The target is a DJ-1 family protein from unclassified Ignavibacteriota.

Target sequence: MEKSVLVPIAHGSEELETVTIIDLLRRADIKVTVAGENDMVTFSRGVRIIPDILLSEVPEYENFGAIVLPGGGQGVDNFLEDDHLLEIVKYNIRKNNLICAICAAPLFLTHHKLIDESVMITSFPDMGEELNHKNYSEDDVVVSGNFITSRGPGTAINFTLKIIETMTDMKTVRRVAKEMCYKY

Starting binder: RRLSEEEFRAQVADILSRARARVAKAQADLVASGGSPEGVERFEDRSETIASIAKFLLTRTLKAYLQ

The two are predicted to dock like this:
Amino acid sequence: MEKSVLVPIAHGSEELETVTIIDLLRRADIKVTVAGENDMVTFSRGVRIIPDILLSEVPEYENFGAIVLPGGGQGVDNFLEDDHLLEIVKYNIRKNNLICAICAAPLFLTHHKLIDESVMITSFPDMGEELNHKNYSEDDVVVSGNFITSRGPGTAINFTLKIIETMTDMKTVRRVAKEMCYKY
Amino acid sequence: RRLSEEEFRAQVADILSRARARVAKAQADLVASGGSPEGVERFEDRSETIASIAKFLLTRTLKAYLQ
Repeated sequence: MEKSVLVPIAHGSEELETVTIIDLLRRADIKVTVAGENDMVTFSRGVRIIPDILLSEVPEYENFGAIVLPGGGQGVDNFLEDDHLLEIVKYNIRKNNLICAICAAPLFLTHHKLIDESVMITSFPDMGEELNHKNYSEDDVVVSGNFITSRGPGTAINFTLKIIETMTDMKTVRRVAKEMCYKY
Repeated sequence: RRLSEEEFRAQVADILSRARARVAKAQADLVASGGSPEGVERFEDRSETIASIAKFLLTRTLKAYLQ
């Protein structure tokens, strides 16, 4: 499994989830590319971040060990409308790479029909109508094949530690948890 | 919170404007491909996606206006 991760961001992405994902993955010595819709992204609560690269500059055929979609209702709406992101995600699914989505972001997987009913997911609570996906768990972090999903800002640490576990090992997970003073 | 008529009209116009822009790009990409089989397949897939997302966003906006 390649130890590189794409983290897309868009206006209205959830900053607590996004920063947690980036911070923890980098502590695990995983290469993280933060790819923005624009050269500065305003998050759902006003945090502004300069991405590493524009998402439009990522080749559609680029392999990542994982693609990690942060939540945020408006951010996910922007992801849904990003045709380039869709092609990148489709390519990485075909390569059996890890696809991770937290909070509202599982909507990207269900609405674009990137998963079928054999895949179990979770999401932000009360999204059942919009997801229209029956194989659903309320667990904080759900692993199903090459898909990892989680619920929201309060589950972002456990979500990211599961990604680290999957991409590396439990020794790395324990080291990262210790570094951040997190009881794991 | 229920949308006002003004907010509803603005949101619908914005959704449709973005959908038109995405169609224009998909058409340009098809032309650039010279109408190759790969380019045609990509255009067809993109068209379905644009329609699906626009319908989703319009439906959500309509529910917010009517509640």

All structures and outcomes described here are a model's predictions, and none has been checked by experiment.

The first variant combines S52Y and I53F in the binder's second helix. S52 hydrogen-bonds to target H111, while I53 rests against target L80, E81, H111 and H112. The change seems to hurt predicted binding badly. The model finds no reliable placement for the binder. Two aromatic rings may crowd this patch, though neither can be blamed individually.

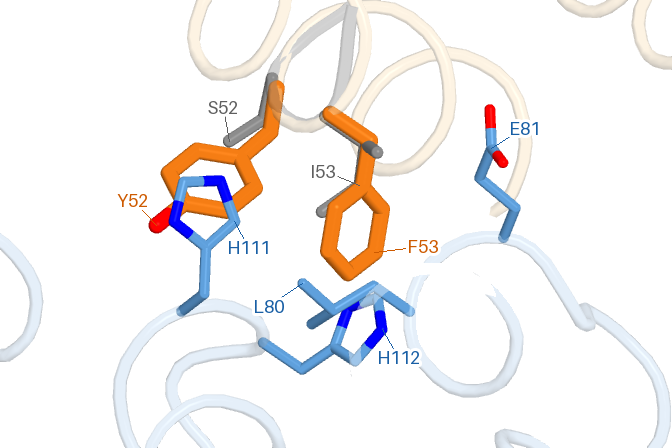
S52Y and I53F overlaid on the earlier pose near target L80, E81, H111 and H112, with old side chains gray, new ones orange and target residues blue. Dashes in these pictures mark polar contacts in a single prediction; some don't hold up in repeat predictions, and the text doesn't count them.

R22Y, in the first helix, replaces an arginine that lies against target E81, hydrogen-bonds to its backbone and forms a salt bridge with target D83. Relative to the baseline, still the starting design, it is predicted to bind far worse. No dependable pose emerges, plausibly because tyrosine offers these acids no positive charge.

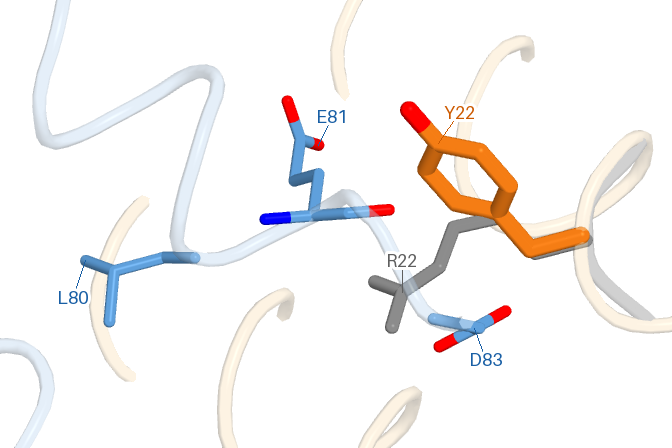
R22Y overlaid on the earlier pose beside target L80, E81 and D83.

L57K replaces a second-helix leucine that leans on target E81. Given this substitution, the model expects improved binding. Lysine packs against target D77 and E81, hydrogen-bonds to the D77 backbone and forms a salt bridge with E81. It likely keeps leucine's nonpolar contact while adding a complementary charge. This variant becomes the baseline.

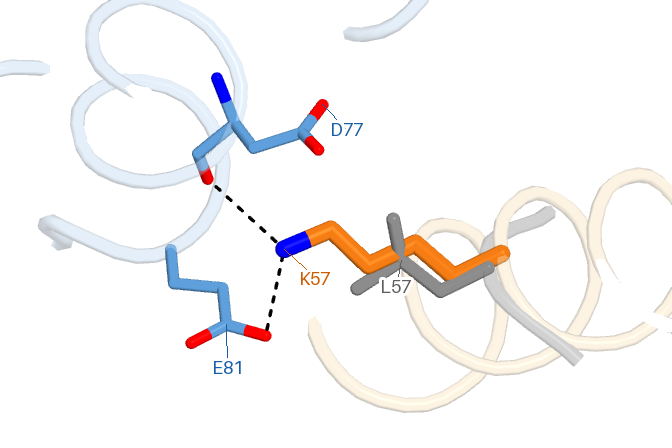
L57K beside target D77 and E81.

Next, R46M is paired with K57L. R46, in the second helix, packs and pairs its charge with target D83, while K57 engages target D77 and E81. The pair seems to weaken modelled binding severely. The binder has no convincing pose, perhaps because two positive charges leave an acidic surface at once.

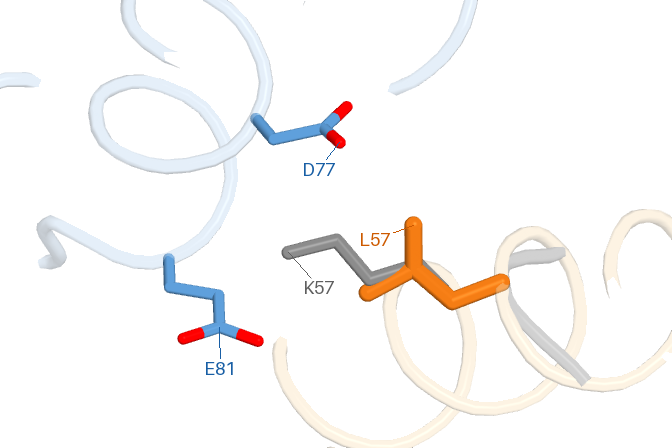
K57L overlaid on the earlier pose beside target D77 and E81.

F56H and K63H alter the later part of the second helix. F56 sits against target L80, H111 and E130, and K63 forms a salt bridge with target E129. Compared with the baseline, this variant is predicted to bind worse. H56 hydrogen-bonds to target D77 and E130, but H63 finds no lasting partner, and binder R42, R46 and K57 lose contacts. The new bonds apparently cannot repay the lost packing and charge pairing.

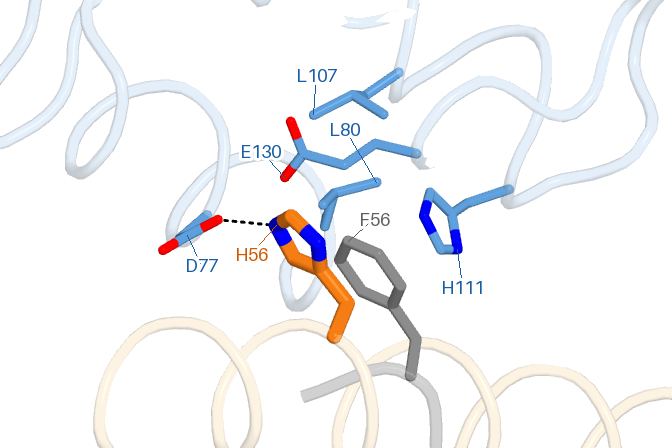
F56H among target D77, L80, L107, H111 and E130.

R42Q replaces a second-helix arginine that forms a salt bridge with E60, in a target loop. The model expects diminished binding. Glutamine makes no stable contact, and binder R46 stops packing on target D83. The charge at position 42 probably helps hold this end of the helix in place.

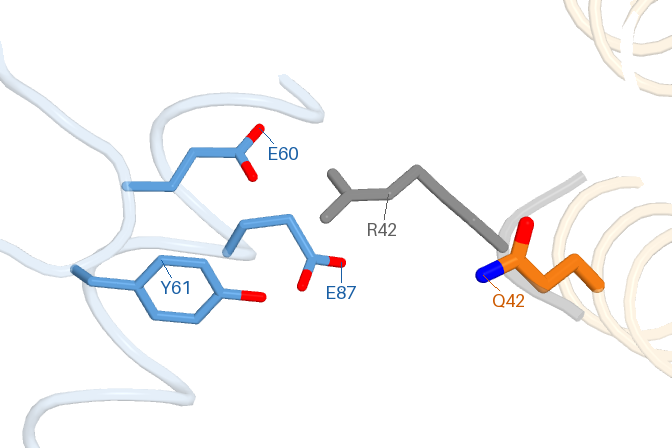
R42Q near target E60, Y61 and E87.

D14S and T59L change one residue in each binder helix, neither in regular contact with the target. Together they seem to help predicted binding. The new residues make no lasting contact either, so the contacts do not explain the gain. Removing an acid or favoring the helical fold might contribute. Both substitutions enter the baseline.

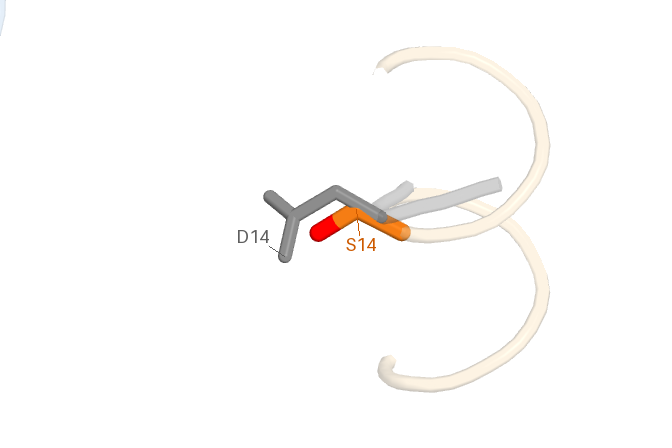
D14S, with no target residue near enough to be drawn.

D45Y replaces a second-helix aspartate that has no persistent target contact in this baseline. The variant is predicted to bind worse than the baseline. Yet tyrosine packs against target L86 and K90 and hydrogen-bonds to the backbone of target H112, while binder R42 gains packing and a salt bridge with target E87. These additions leave the decline unexplained: a richer-looking interface need not fare better.

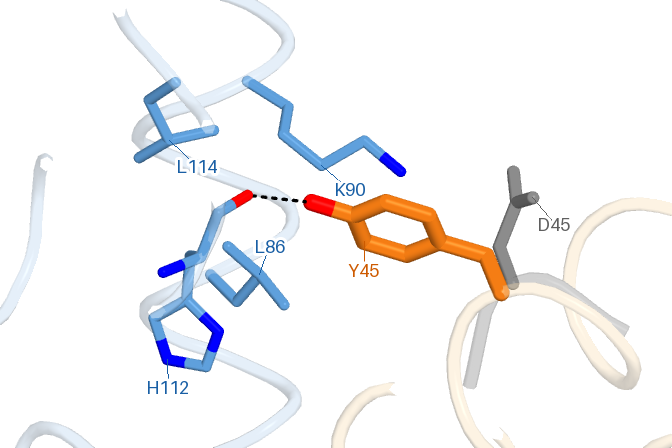
D45Y near target L86, K90, H112 and L114.

R42N and R46E replace the arginines that pair with target E60 and rest on target D83, respectively. Given both, the model expects greatly diminished binding. It cannot place the binder with confidence. Two positive charges disappear, and the added glutamate may be repelled by target D83 and E87.

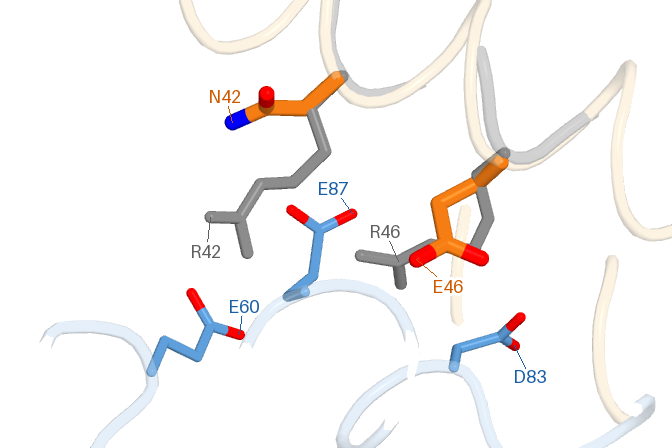
R42N and R46E overlaid on the earlier pose near target E60, D83 and E87.

I53M changes the isoleucine now nestled against target L80 and H112. The substitution seems to hurt predicted binding sharply. No trustworthy pose results. Methionine is also hydrophobic but reaches farther, so this failure, like the earlier one involving phenylalanine, may reflect limited room.

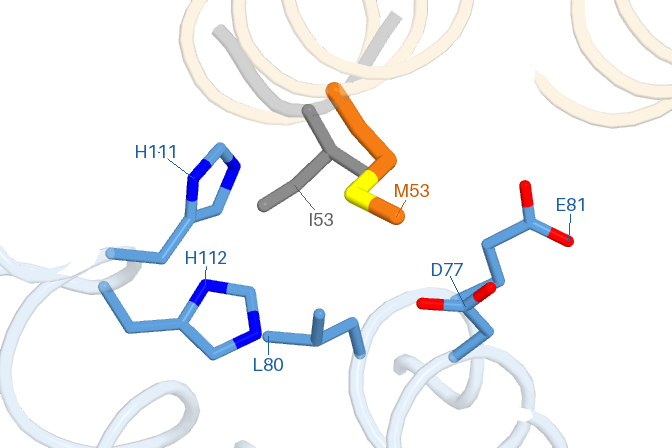
I53M among target D77, L80, E81, H111 and H112.

K57L is now tried alone, replacing the lysine that engages target D77 and E81. Relative to the baseline, its computed binding is far worse. Leucine keeps only the packing on E81, and binder R18 no longer packs against that residue. This mirrors the earlier gain from L57K and suggests that the lysine's charged tip is what matters.

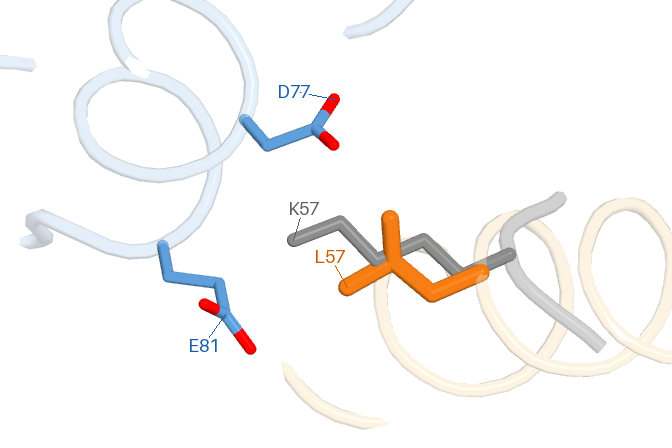
K57L beside target D77 and E81.

R46H replaces the arginine lying against target D83. The model expects much weaker binding. The binder's placement becomes uncertain. Histidine is shorter and usually uncharged, and since the variants carrying methionine or glutamate here also fare badly, the site appears to need a long, positive side chain.

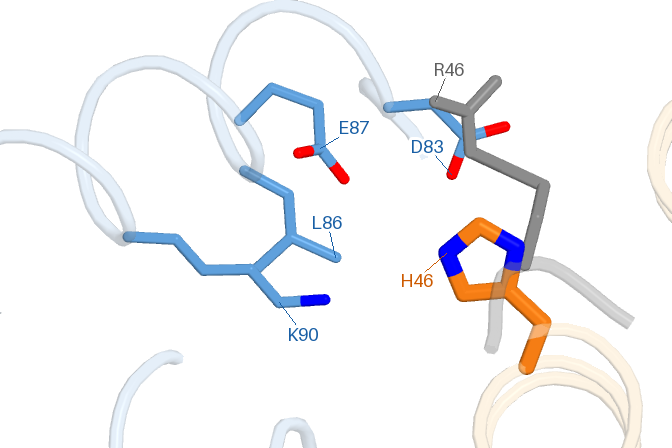
R46H near target D83, L86, E87 and K90.

R18H replaces a first-helix arginine that both packs and forms a salt bridge with target E81. The change seems very damaging to predicted binding. The model settles on no credible pose. Histidine presumably lacks the reach and charge to hold E81.

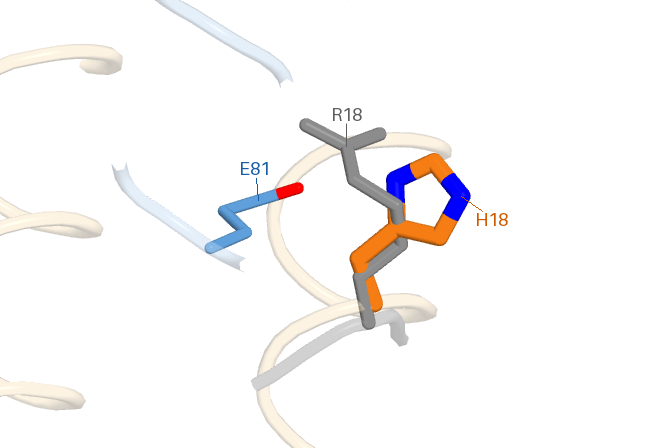
R18H beside target E81.

R22L and R42Y come together. R22 engages target E81 and D83, and R42 pairs with target E60. Against the baseline, this variant is expected to bind far worse. Again there is no reliable pose. The two effects cannot be separated, but neutral replacements at each position have already fared poorly alone, pointing to lost charge pairing.

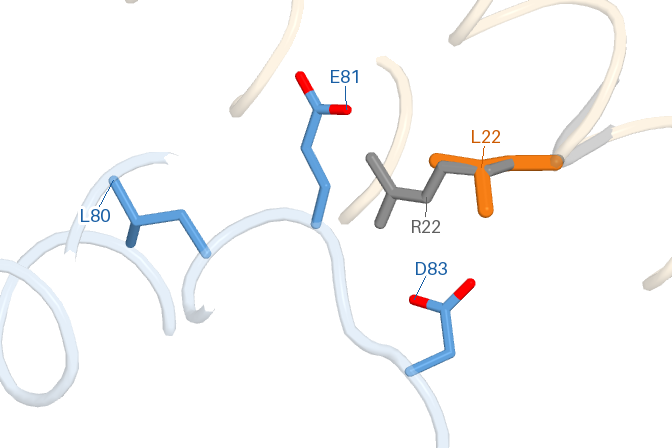
R22L overlaid on the earlier pose beside target L80, E81 and D83.

I53T replaces the isoleucine that contacts target L80 and H112. Given this substitution, the model expects greatly improved binding. Threonine packs against target L80 and H111 and hydrogen-bonds to H111. Binder F56 gains contact with target L107, and binder D45 forms a salt bridge with target K90, although it also nears the like-charged target E87. Threonine keeps isoleucine's branching but is smaller and carries a hydroxyl, which likely suits a tight, partly polar site. It joins the baseline.

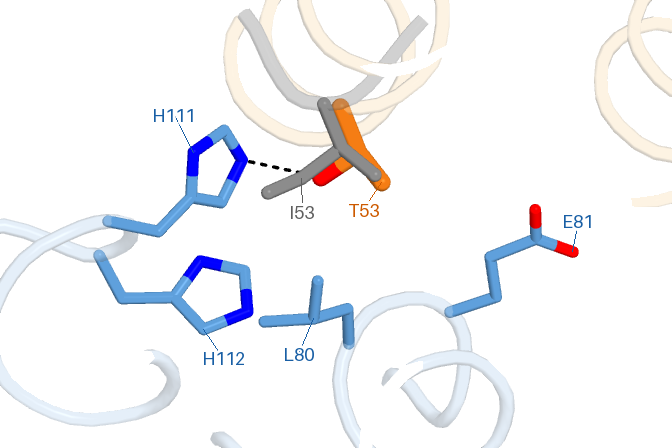
I53T among target L80, E81, H111 and H112.

T49S and R60N both fall in the second helix. T49 grazes target D83, L86 and H112, while R60 forms salt bridges with target D77 and E130. The pair seems to hurt modelled binding. S49 only brushes L86 and H112, and N60 only brushes E130. Binder T53 and F56 also lose packing on target H111 and E130, respectively. The missing salt bridges are a plausible cause, though T49S may contribute.

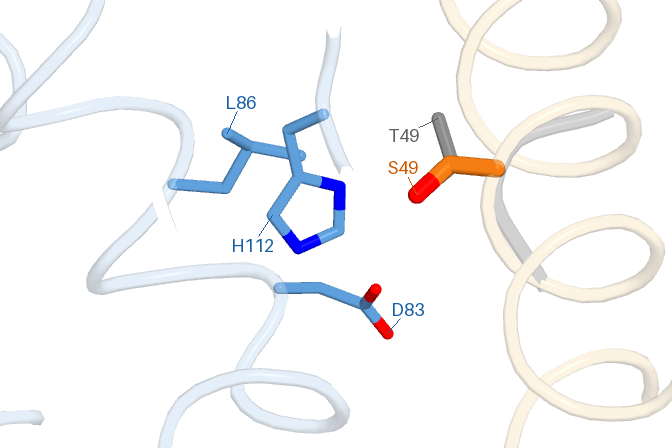
T49S near target D83, L86 and H112.

I50V and S52Q alter second-helix residues that lightly touch target D83 and H111, respectively. Relative to the baseline, the variant is predicted to bind about the same. V50 loses its faint contact, Q52 still skims H111, and binder T53 stops packing on H111. These peripheral positions seem to tolerate modest changes, and the baseline stays as it is.

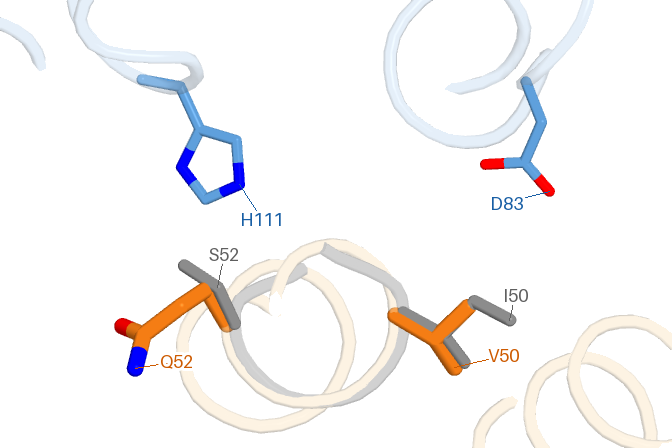
I50V and S52Q near target D83 and H111.

The best design carries D14S, I53T, L57K and T59L. It has a confidently modelled interface and is predicted to bind far better than the starting design.

Final binder: RRLSEEEFRAQVASILSRARARVAKAQADLVASGGSPEGVERFEDRSETIASTAKFKLLRTLKAYLQ

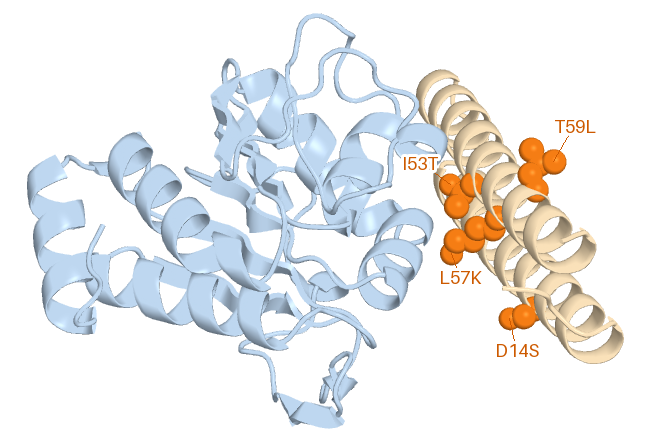
The final complex, with the target pale blue, the binder pale orange and the side chains that differ from the start as orange spheres.

The predictions favor a binder that meets this acidic surface with long, positive side chains. Binder R18, R22 and K57 surround target E81, with R22 also reaching D83 and K57 reaching D77. Binder R42 pairs with target E60, and R46 with target D83 and E87. Binder R60 and K63 add salt bridges to target D77, E130 and E129, though neither is tested alone.

Amid these charges, the model prefers a small, branched, hydrogen-bonding threonine at binder position 53, against target L80 and H111. Binder F56 supplies aromatic packing beside it, reaching target L107. The predictions argue against neutralizing or reversing the positive charges, lengthening the side chain at position 53, or swapping binder D45 for tyrosine, despite the contacts that ring adds.